# Fitting a nanobody to a histidine kinase

The surface this nanobody covers is a mostly helical patch of a histidine kinase from *Lysobacter*. It offers a stretch of methionine, valine, alanine and threonine side chains for packing, along with asparagines, histidines and charged residues that call for polar partners.

Target sequence: MSVPLDDATERQWRHGLRNELNVITMAVSTALAMLDHGAEPERIREHLKRAEAGCKRCRTMVMDPRDAAEHP

Starting nanobody: DVQLVESGGGLVQPGGSLRLSCAASGFTSSDAVLGWFRQAPGKEREFIGAITWKLGDAYYEVSEKGRFTISRDNSKNTLYLQMNSLRPEDTAVYYCAAVVYEGRDDPVMYWGQGTLVTVSS

Here is the predicted structure of the unmutated complex.
């Protein structure tokens, strides 16, 4: 049961969400680069887990936009 | 304090080349991923590619047939973007970005202020 966001809070929320999506993108891209260069599986797994953690943060931000906007 | 400062932008003719630099300082962990984004006028920010700071493994989302190359020189704390065969659609503000995983639970993403690249005849 969320309270509607005001304009300033919504812009901060969108900014934070975009940053998390960019963090996820860089983690996935890093894992793909490591795979292409034959890196050890544990290093690839580490970056995939970082991408997964970013996805979980995005899910939380969608479920509680007010908290996310105040914790970018 | 992490600081990212881009340089090397400017005017270039179609078909030309340009090398962008990003002076990166303020992080002590080799556990960082740096990358390049760009934003053309009226468009959303687009991911170009990333590189692992310690090992130098690079990945590219821009499929321009290898026109762009990301590299870094740890001795100079500098990230590079070499752009070749430039076209007018490459006109954009180019941003250096870093994700620093110190602490691991909540990595911090840092952005430079951007450098403008204009490709025009």
């Amino acid at each position: 049961m969320s309270v509607p966001l005001d304009d300033a809070t919504e812009r901060q929320w969108r900014h934070g969400l975009r940053n998390e999506l960019n963090v996820i993108t860089m983690a996935v891209s890093t894992a793909l680069a490591m795979l292409d260069h034959g890196a050890e599986p544990e290093r690839i797994r580490e970056h995939l887990k970082r991408a997964e953690a970013g996805c979980k943060r995005c899910r939380t931000m969608v479920m509680d936009p007010r908290d996310a906007a105040e914790h970018p | 304090d992490v600081q990212l400062v881009e340089s090397g932008g400017g005017l270039v003719q179609p078909g030309g080349s340009l090398r962008l630099s990003c002076a990166a300082s303020g992080f002590t962990s080799s556990d960082a991923v740096l990358g390049w984004f760009r934003q053309a006028p009226g468009k959303e920010r687009e991911f170009i590619g990333a590189i692992t700071w310690k090992l130098g493994d690079a990945y590219y989302e821009v499929s321009e047939k290898g026109r762009f190359t990301i590299s870094r020189d740890n001795s100079k704390n500098t990230l590079y973007l070499q752009m070749n065969s430039l076209r007018p659609e490459d006109t954009a503000v180019y941003y250096c970005a870093a994700v620093v995983y110190e602490g691991r639970d909540d990595p911090v993403m840092y952005w430079g202020q951007g450098t403008l690249v204009t490709v025009s005849s």

The structures and binding effects here, however plausible, are computed rather than measured. Residues are numbered sequentially along each chain, not by an antibody scheme.

At the start, the binder's V33, F37, A50 and V99 gather around target M26, and its F37, M109 and W111 meet target N22. Binder D31 and Y101 engage target R50. Both the framework and the three CDR loops therefore take part. Each candidate is built from the best design so far, the incumbent, and compared with it.

## 1. P107N + M109T

Engineered into the starting design, P107N + M109T is predicted to loosen binding sharply. Both positions lie in CDR3, where M109 rests against target N22 and V23, and P107 grazes target V23 and R57. Threonine lacks methionine's reach, and replacing proline frees the backbone, so either could unsettle the loop. The candidate has no reliable modelled pose in which to check this, and the starting design stays.

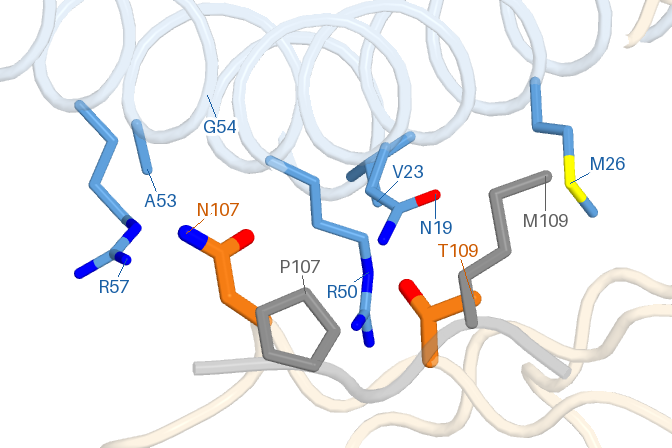
Binder M109T + P107N near target N19, V23, M26 and R57, with old side chains gray, new ones orange and target residues blue. Each close-up shows one of several predicted models, with close polar atoms joined by dashes; the discussion ignores those that don't recur across predictions.

## 2. L55I + Y101E

With L55I + Y101E, the modelled interaction is undermined. In the incumbent, L55 of CDR2 leans on target R43, and Y101 of CDR3 lies against target R50. Glutamate might seem a natural partner for arginine, but it gives up the broad ring that an arginine can rest on. That is only a possible cause, since the new contacts are uncertain. Neither substitution is kept.

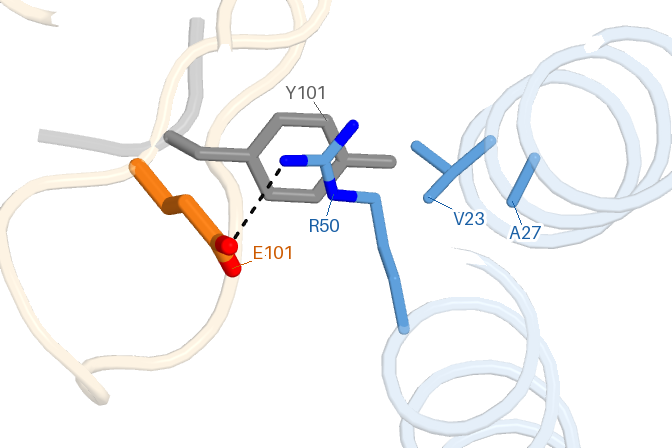
Binder Y101E with target V23, A27 and R50.

## 3. L55I + P107S

Introducing L55I + P107S keeps predicted affinity about the same. Isoleucine at 55 only brushes target R43, where leucine sits snugly. In CDR3, serine replaces proline's faint contacts with target V23 and R57 with a hydrogen bond to R57. A small loss and a small gain may cancel, or neither may matter much. The tie casts suspicion on Y101E in the previous candidate, without isolating it. The incumbent stays.

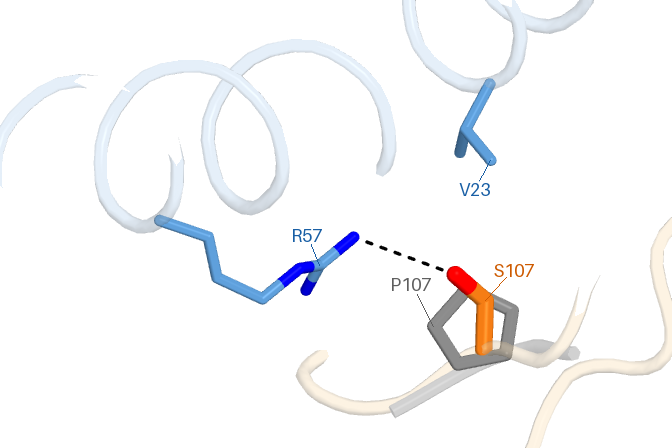
Binder P107S beside target V23 and R57.

## 4. D31Y + M109T

The D31Y + M109T candidate is expected to bind far more loosely than the incumbent. D31 in CDR1 forms a salt bridge with target R50, though it also sits near the like-charged target E46. Tyrosine would remove both the attraction and the repulsion, while threonine again shortens the side chain facing target N22 and V23. No dependable pose emerges, and the pair is dropped. M109T now features in two large losses, each time with a partner.

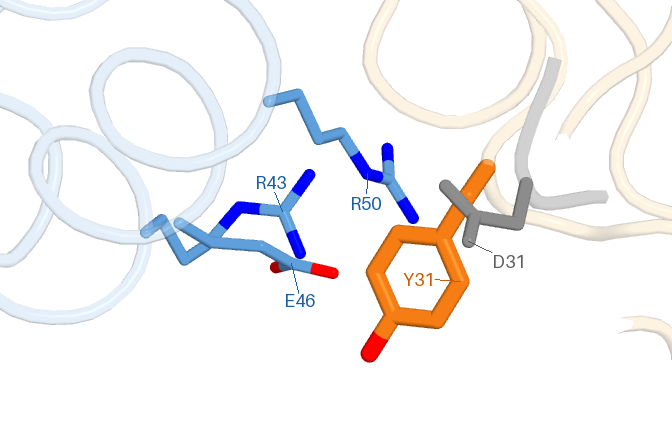
Binder D31Y, laid onto the incumbent's pose, with target R43, E46 and R50.

## 5. L34M + D106N

Built into the incumbent, L34M + D106N loosens computed binding and is not carried forward. L34 in CDR1 has only a glancing contact with target M26, as does D106 in CDR3 with target R57. Asparagine removes a negative charge near that arginine, and methionine could alter the nanobody's own packing. With such light contacts before and no clear placement after, the interface does not explain the loss.

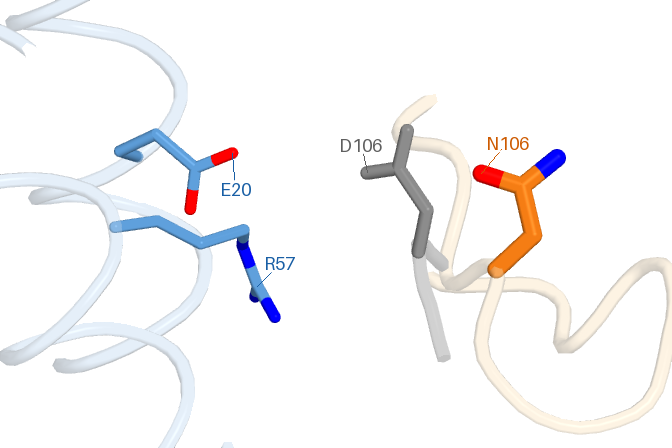
Binder D106N, overlaid on the incumbent's pose, with target E20 and R57.

## 6. G35A + D57N + A58E + Y101D

Under G35A + D57N + A58E + Y101D, the predicted interaction is badly undermined. Three of the original residues make only light contact: G35 in CDR1 with target M26, and D57 and A58 in CDR2 around target A33 and H37. The fourth, Y101, again trades its ring against target R50 for an acid. This echoes candidate 2, but four changes and an unresolved pose leave the cause open. The incumbent holds.

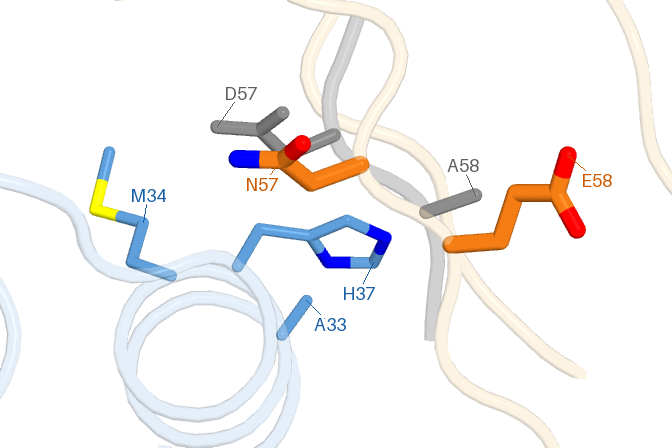
Binder D57N + A58E near target A33, M34 and H37.

## 7. Y101G + R104H

Putting Y101G + R104H into the binder lowers its predicted affinity. Both CDR3 residues originally meet target R50, Y101 closely and R104 marginally. Glycine removes the side chain altogether and makes the loop more flexible. The new arrangement is uncertain, but a loss without any added acid fits the idea that the tyrosine ring itself is useful. The pair is set aside.

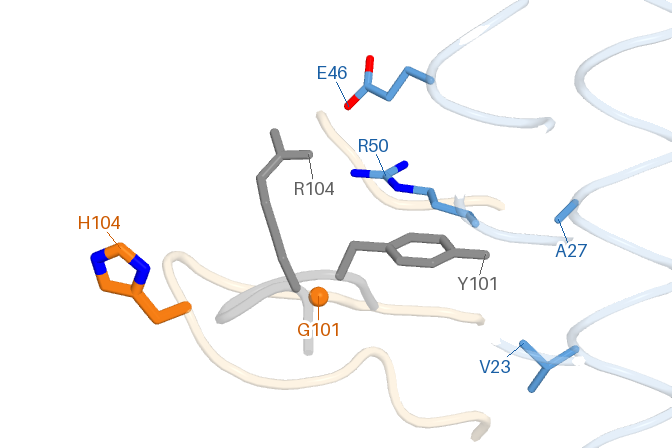
Binder Y101G + R104H, placed on the incumbent's pose, with target V23, A27, E46 and R50.

## 8. A98I + R104Q

The A98I + R104Q candidate is expected to bind more tightly than the incumbent. Position 98 in CDR3 has no lasting target contact as either residue, and glutamine at 104 skims target R50 much as arginine does. Elsewhere, binder P107 settles against target V23, while binder T52 eases off target T30.

Removing a positive charge near R50 may relieve repulsion, or isoleucine may reshape the loop from within. The two effects cannot be separated here, and both substitutions enter the new incumbent.

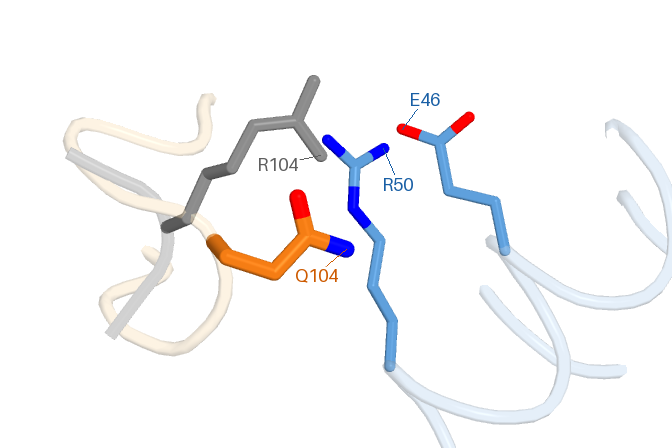
Binder R104Q near target E46 and R50.

## 9. Y59I + M109H

Engineered into this incumbent, Y59I + M109H greatly loosens modelled binding. Y59 in CDR2 spreads across target S29, L32 and A33, a span that isoleucine may struggle to cover. Histidine at 109 puts a rigid, polar ring where flexible methionine fits against target N22 and V23. Two packing sites may thus suffer at once, although the candidate cannot be placed with confidence. It is discarded.

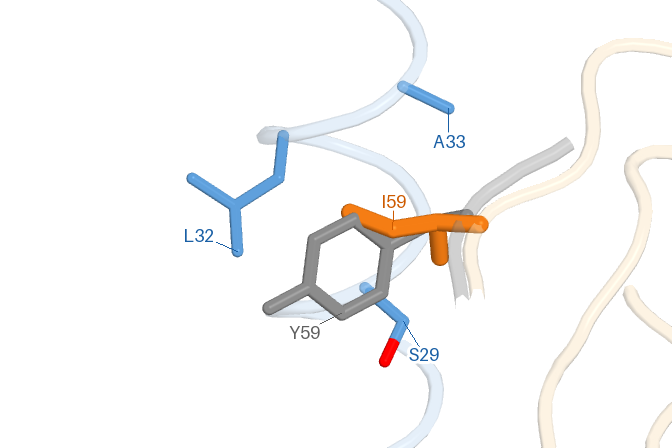
Binder Y59I with target S29, L32 and A33.

## 10. Y59S + V99I + Q104D + M109Y

With Y59S + V99I + Q104D + M109Y, the computed interaction is weakened. Serine at 59 keeps target S29 and A33 but loses L32. In CDR3, I99 preserves valine's contacts with target V23 and M26, D104 loses the faint touch on target R50, and Y109 reaches target N19 as well as N22 and V23. Binder D106 gains a salt bridge to target R57, while P107 loses its packing against V23.

The lost packing may outweigh these gains, a reminder that new contacts need not improve a design. The incumbent remains.

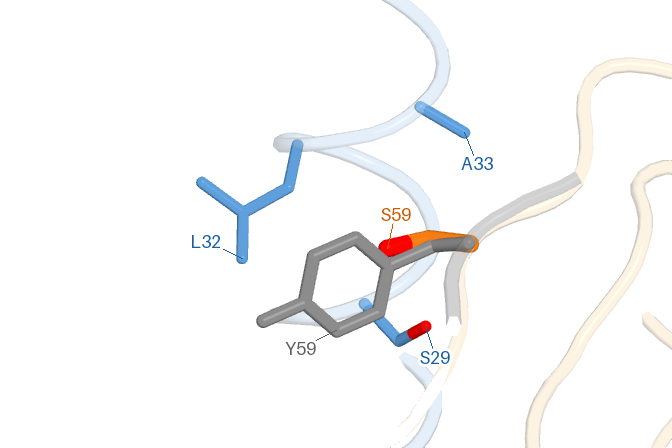
Binder Y59S with target S29, L32 and A33.

## 11. T52I + Q104R

Introducing T52I + Q104R lowers predicted affinity steeply. T52 in CDR2 sits just within reach of target T30 and M34, and isoleucine could be too bulky for that space. Q104R restores a positive charge near target R50, undoing half of candidate 8. Without a trustworthy pose, crowding and repulsion both remain guesses, and neither substitution is retained.

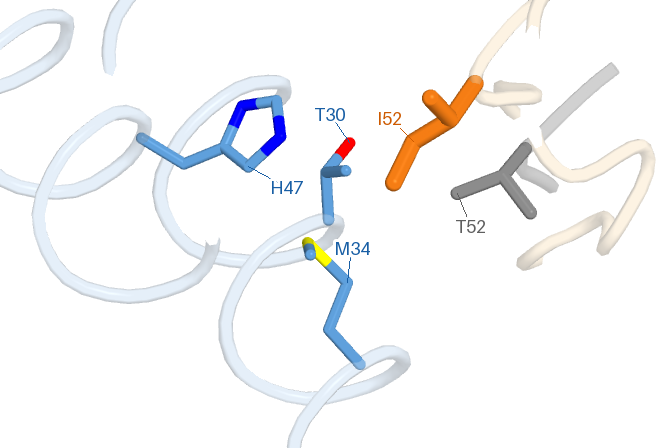
Binder T52I among target T30, M34 and H47.

## 12. V33T + K54A

The V33T + K54A candidate is predicted to be a far looser binder than the incumbent, which stays. V33 in CDR1 presses on target T30, whereas K54 in CDR2 has no consistent target partner. Threonine is shaped like valine but swaps a methyl for a hydroxyl, which can be costly to bury without a hydrogen bond. The new contacts are unresolved, so the size of the loss goes unexplained.

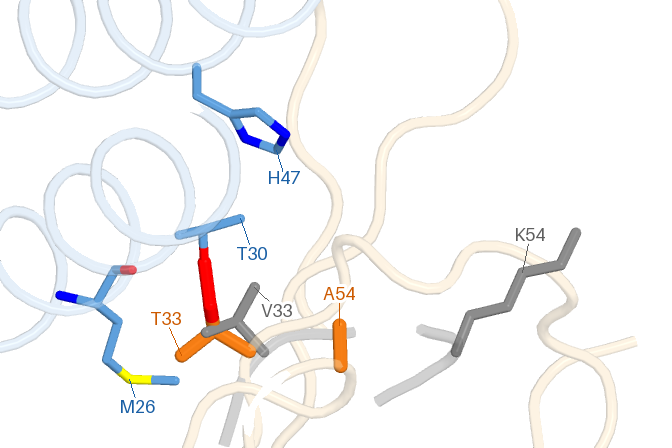
Binder V33T + K54A with target M26, T30 and H47.

## 13. A50L + D57Q + A58T + A97W

Added to the incumbent, A50L + D57Q + A58T + A97W loosens predicted binding by a wide margin. In CDR2, D57 lies against target A33 and H37, with A58 brushing the same pair. A50 in CDR2 and A97 in CDR3 both graze target M26. Leucine and tryptophan might crowd out that methionine, though no settled pose confirms it. All four substitutions are left behind.

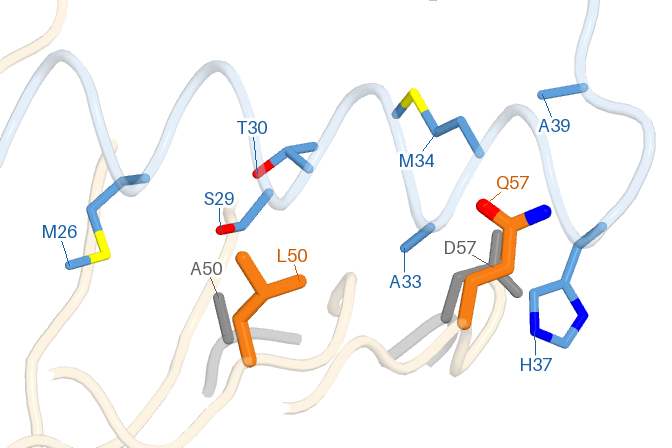
Binder D57Q + A50L near target M26, S29, A33 and H37.

## 14. L55G + D57V

With L55G + D57V, the modelled interaction is reinforced. In this incumbent, L55 no longer holds a steady target contact, and glycine makes none either. Valine at 57 rests on target A33 and H37, just as aspartate does. A nonpolar side chain may suit that spot, or glycine may let CDR2 turn more comfortably, but the unchanged contacts cannot settle it. Both substitutions are carried forward.

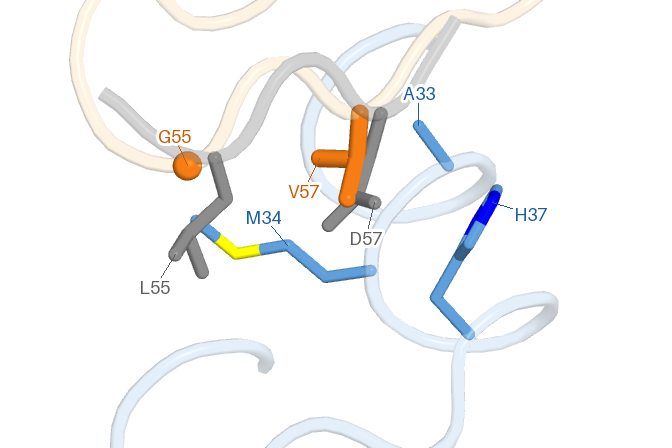
Binder D57V + L55G with target A33, M34 and H37.

## 15. V33D + T52V + V57D + I98A

Introducing V33D + T52V + V57D + I98A raises predicted affinity, making this the incumbent. Aspartate at 33 keeps the contact with target T30 and adds a hydrogen bond to target H47. Valine at 52 nestles against target T30 and M34, which threonine only skims. The restored D57 leaves target A33 and H37 for a light touch on R43, and position 98 still has no steady partner.

Nearby, binder A50 closes on target M26, and Y59 shifts from target S29 and L32 toward M34 and H37. A paired polar group and closer nonpolar packing plausibly work together. The two reversions show that neither V57 nor I98 is indispensable.

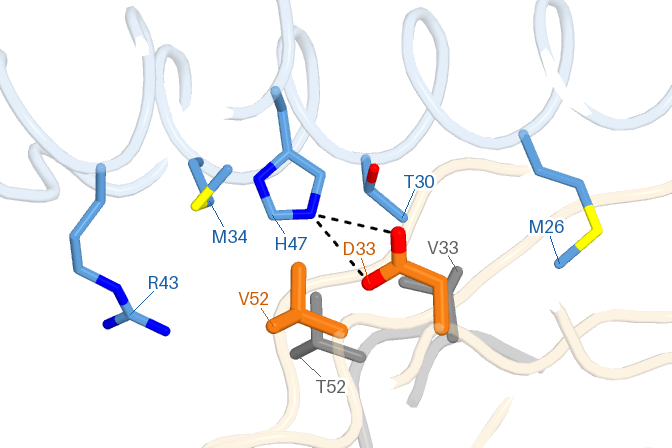
Binder V33D + T52V with target M26, T30, M34, R43 and H47.

## 16. G35Y + I51V

The G35Y + I51V candidate is expected to bind far more loosely than the incumbent. Where glycine in CDR1 hardly reaches target M26, tyrosine lies against it and hydrogen-bonds to target T30. Position 51 in CDR2 loses its slight contact with T30. Binder D33 gains a salt bridge to target R50, and binder Y60 and V62 meet target H37 and D36, respectively.

However, binder F37, F47 and A50 lose their respective packing against target N22, T25 and M26. The large ring may lever the framework away from the helix, at a cost the new contacts cannot repay. The incumbent stands.

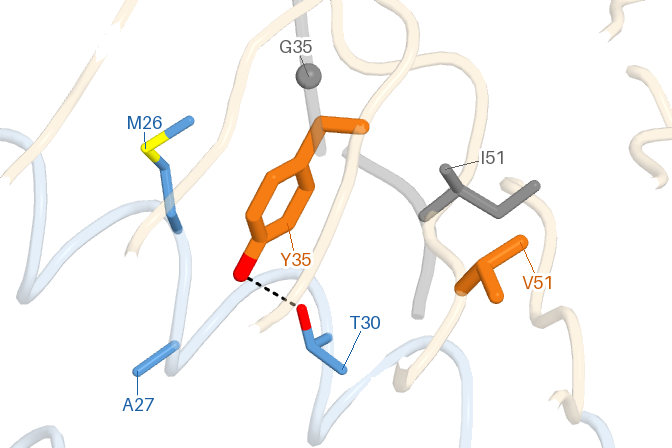
Binder G35Y + I51V beside target M26, A27 and T30.

## 17. D33V + K54S

Engineered into the incumbent, D33V + K54S loosens computed binding. Valine at 33 leans on target M26, giving up aspartate's contact with target T30 and its hydrogen bond to H47. Serine at 54 loses lysine's fleeting contact with target R43. Binder A50 also slips off M26, although framework E61 escapes the like-charged target D36. The result fits a useful bond to H47, but K54S may share the blame. Neither is kept.

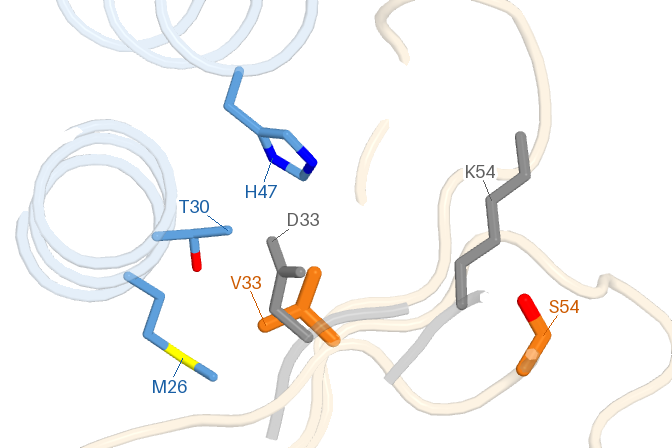
Binder D33V + K54S with target M26, T30 and H47.

## The final design

The best design overall is candidate 15: DVQLVESGGGLVQPGGSLRLSCAASGFTSSDADLGWFRQAPGKEREFIGAIVWKGGDAYYEVSEKGRFTISRDNSKNTLYLQMNSLRPEDTAVYYCAAVVYEGQDDPVMYWGQGTLVTVSS

It differs from the start by V33D + T52V + L55G + R104Q and is predicted to bind far better, with moderate confidence in the modelled interface.

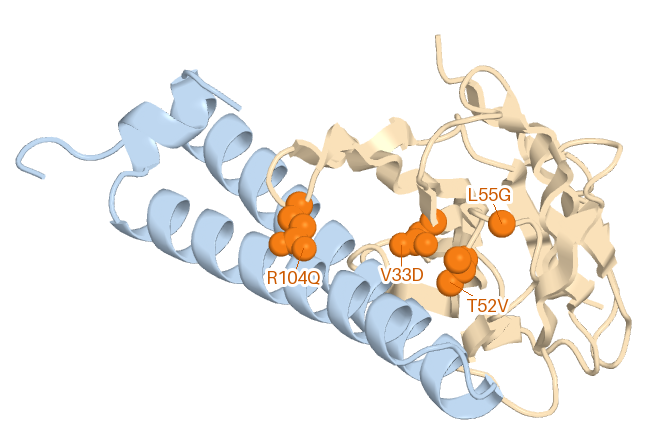
The whole final complex, with the target pale blue, the binder pale orange and side chains that differ from the start as orange spheres.

## What this target wants from a binder

The predictions favor a nonpolar and aromatic cradle for the target helix bearing N22, V23 and M26. Binder F37, F47, A50, V99, M109 and W111 supply it, with W111 also hydrogen-bonding to target N19. Every candidate that replaces M109 fares worse, suggesting a preference for a long, flexible, nonpolar side chain there.

Further along, they favor a compact valine at binder 52 against target T30 and M34, and tyrosine at 59 across target A33, M34, H37 and A39. The polar side of the patch is matched by aspartate at binder 33 for target H47, and by aspartate at 31 and tyrosine at 101 for target R50. Glycine at 55 and neutral glutamine at 104 accompany predicted gains despite little direct contact.

Because substitutions always come in groups here, each preference is an inference. With that caution, the predictions argue against removing the rings at binder 59 and 101, returning a positive charge to 104, or adding bulk at 35, 50 and 97 around target M26. New contacts look like a poor trade when they cost the framework its packing against the helix.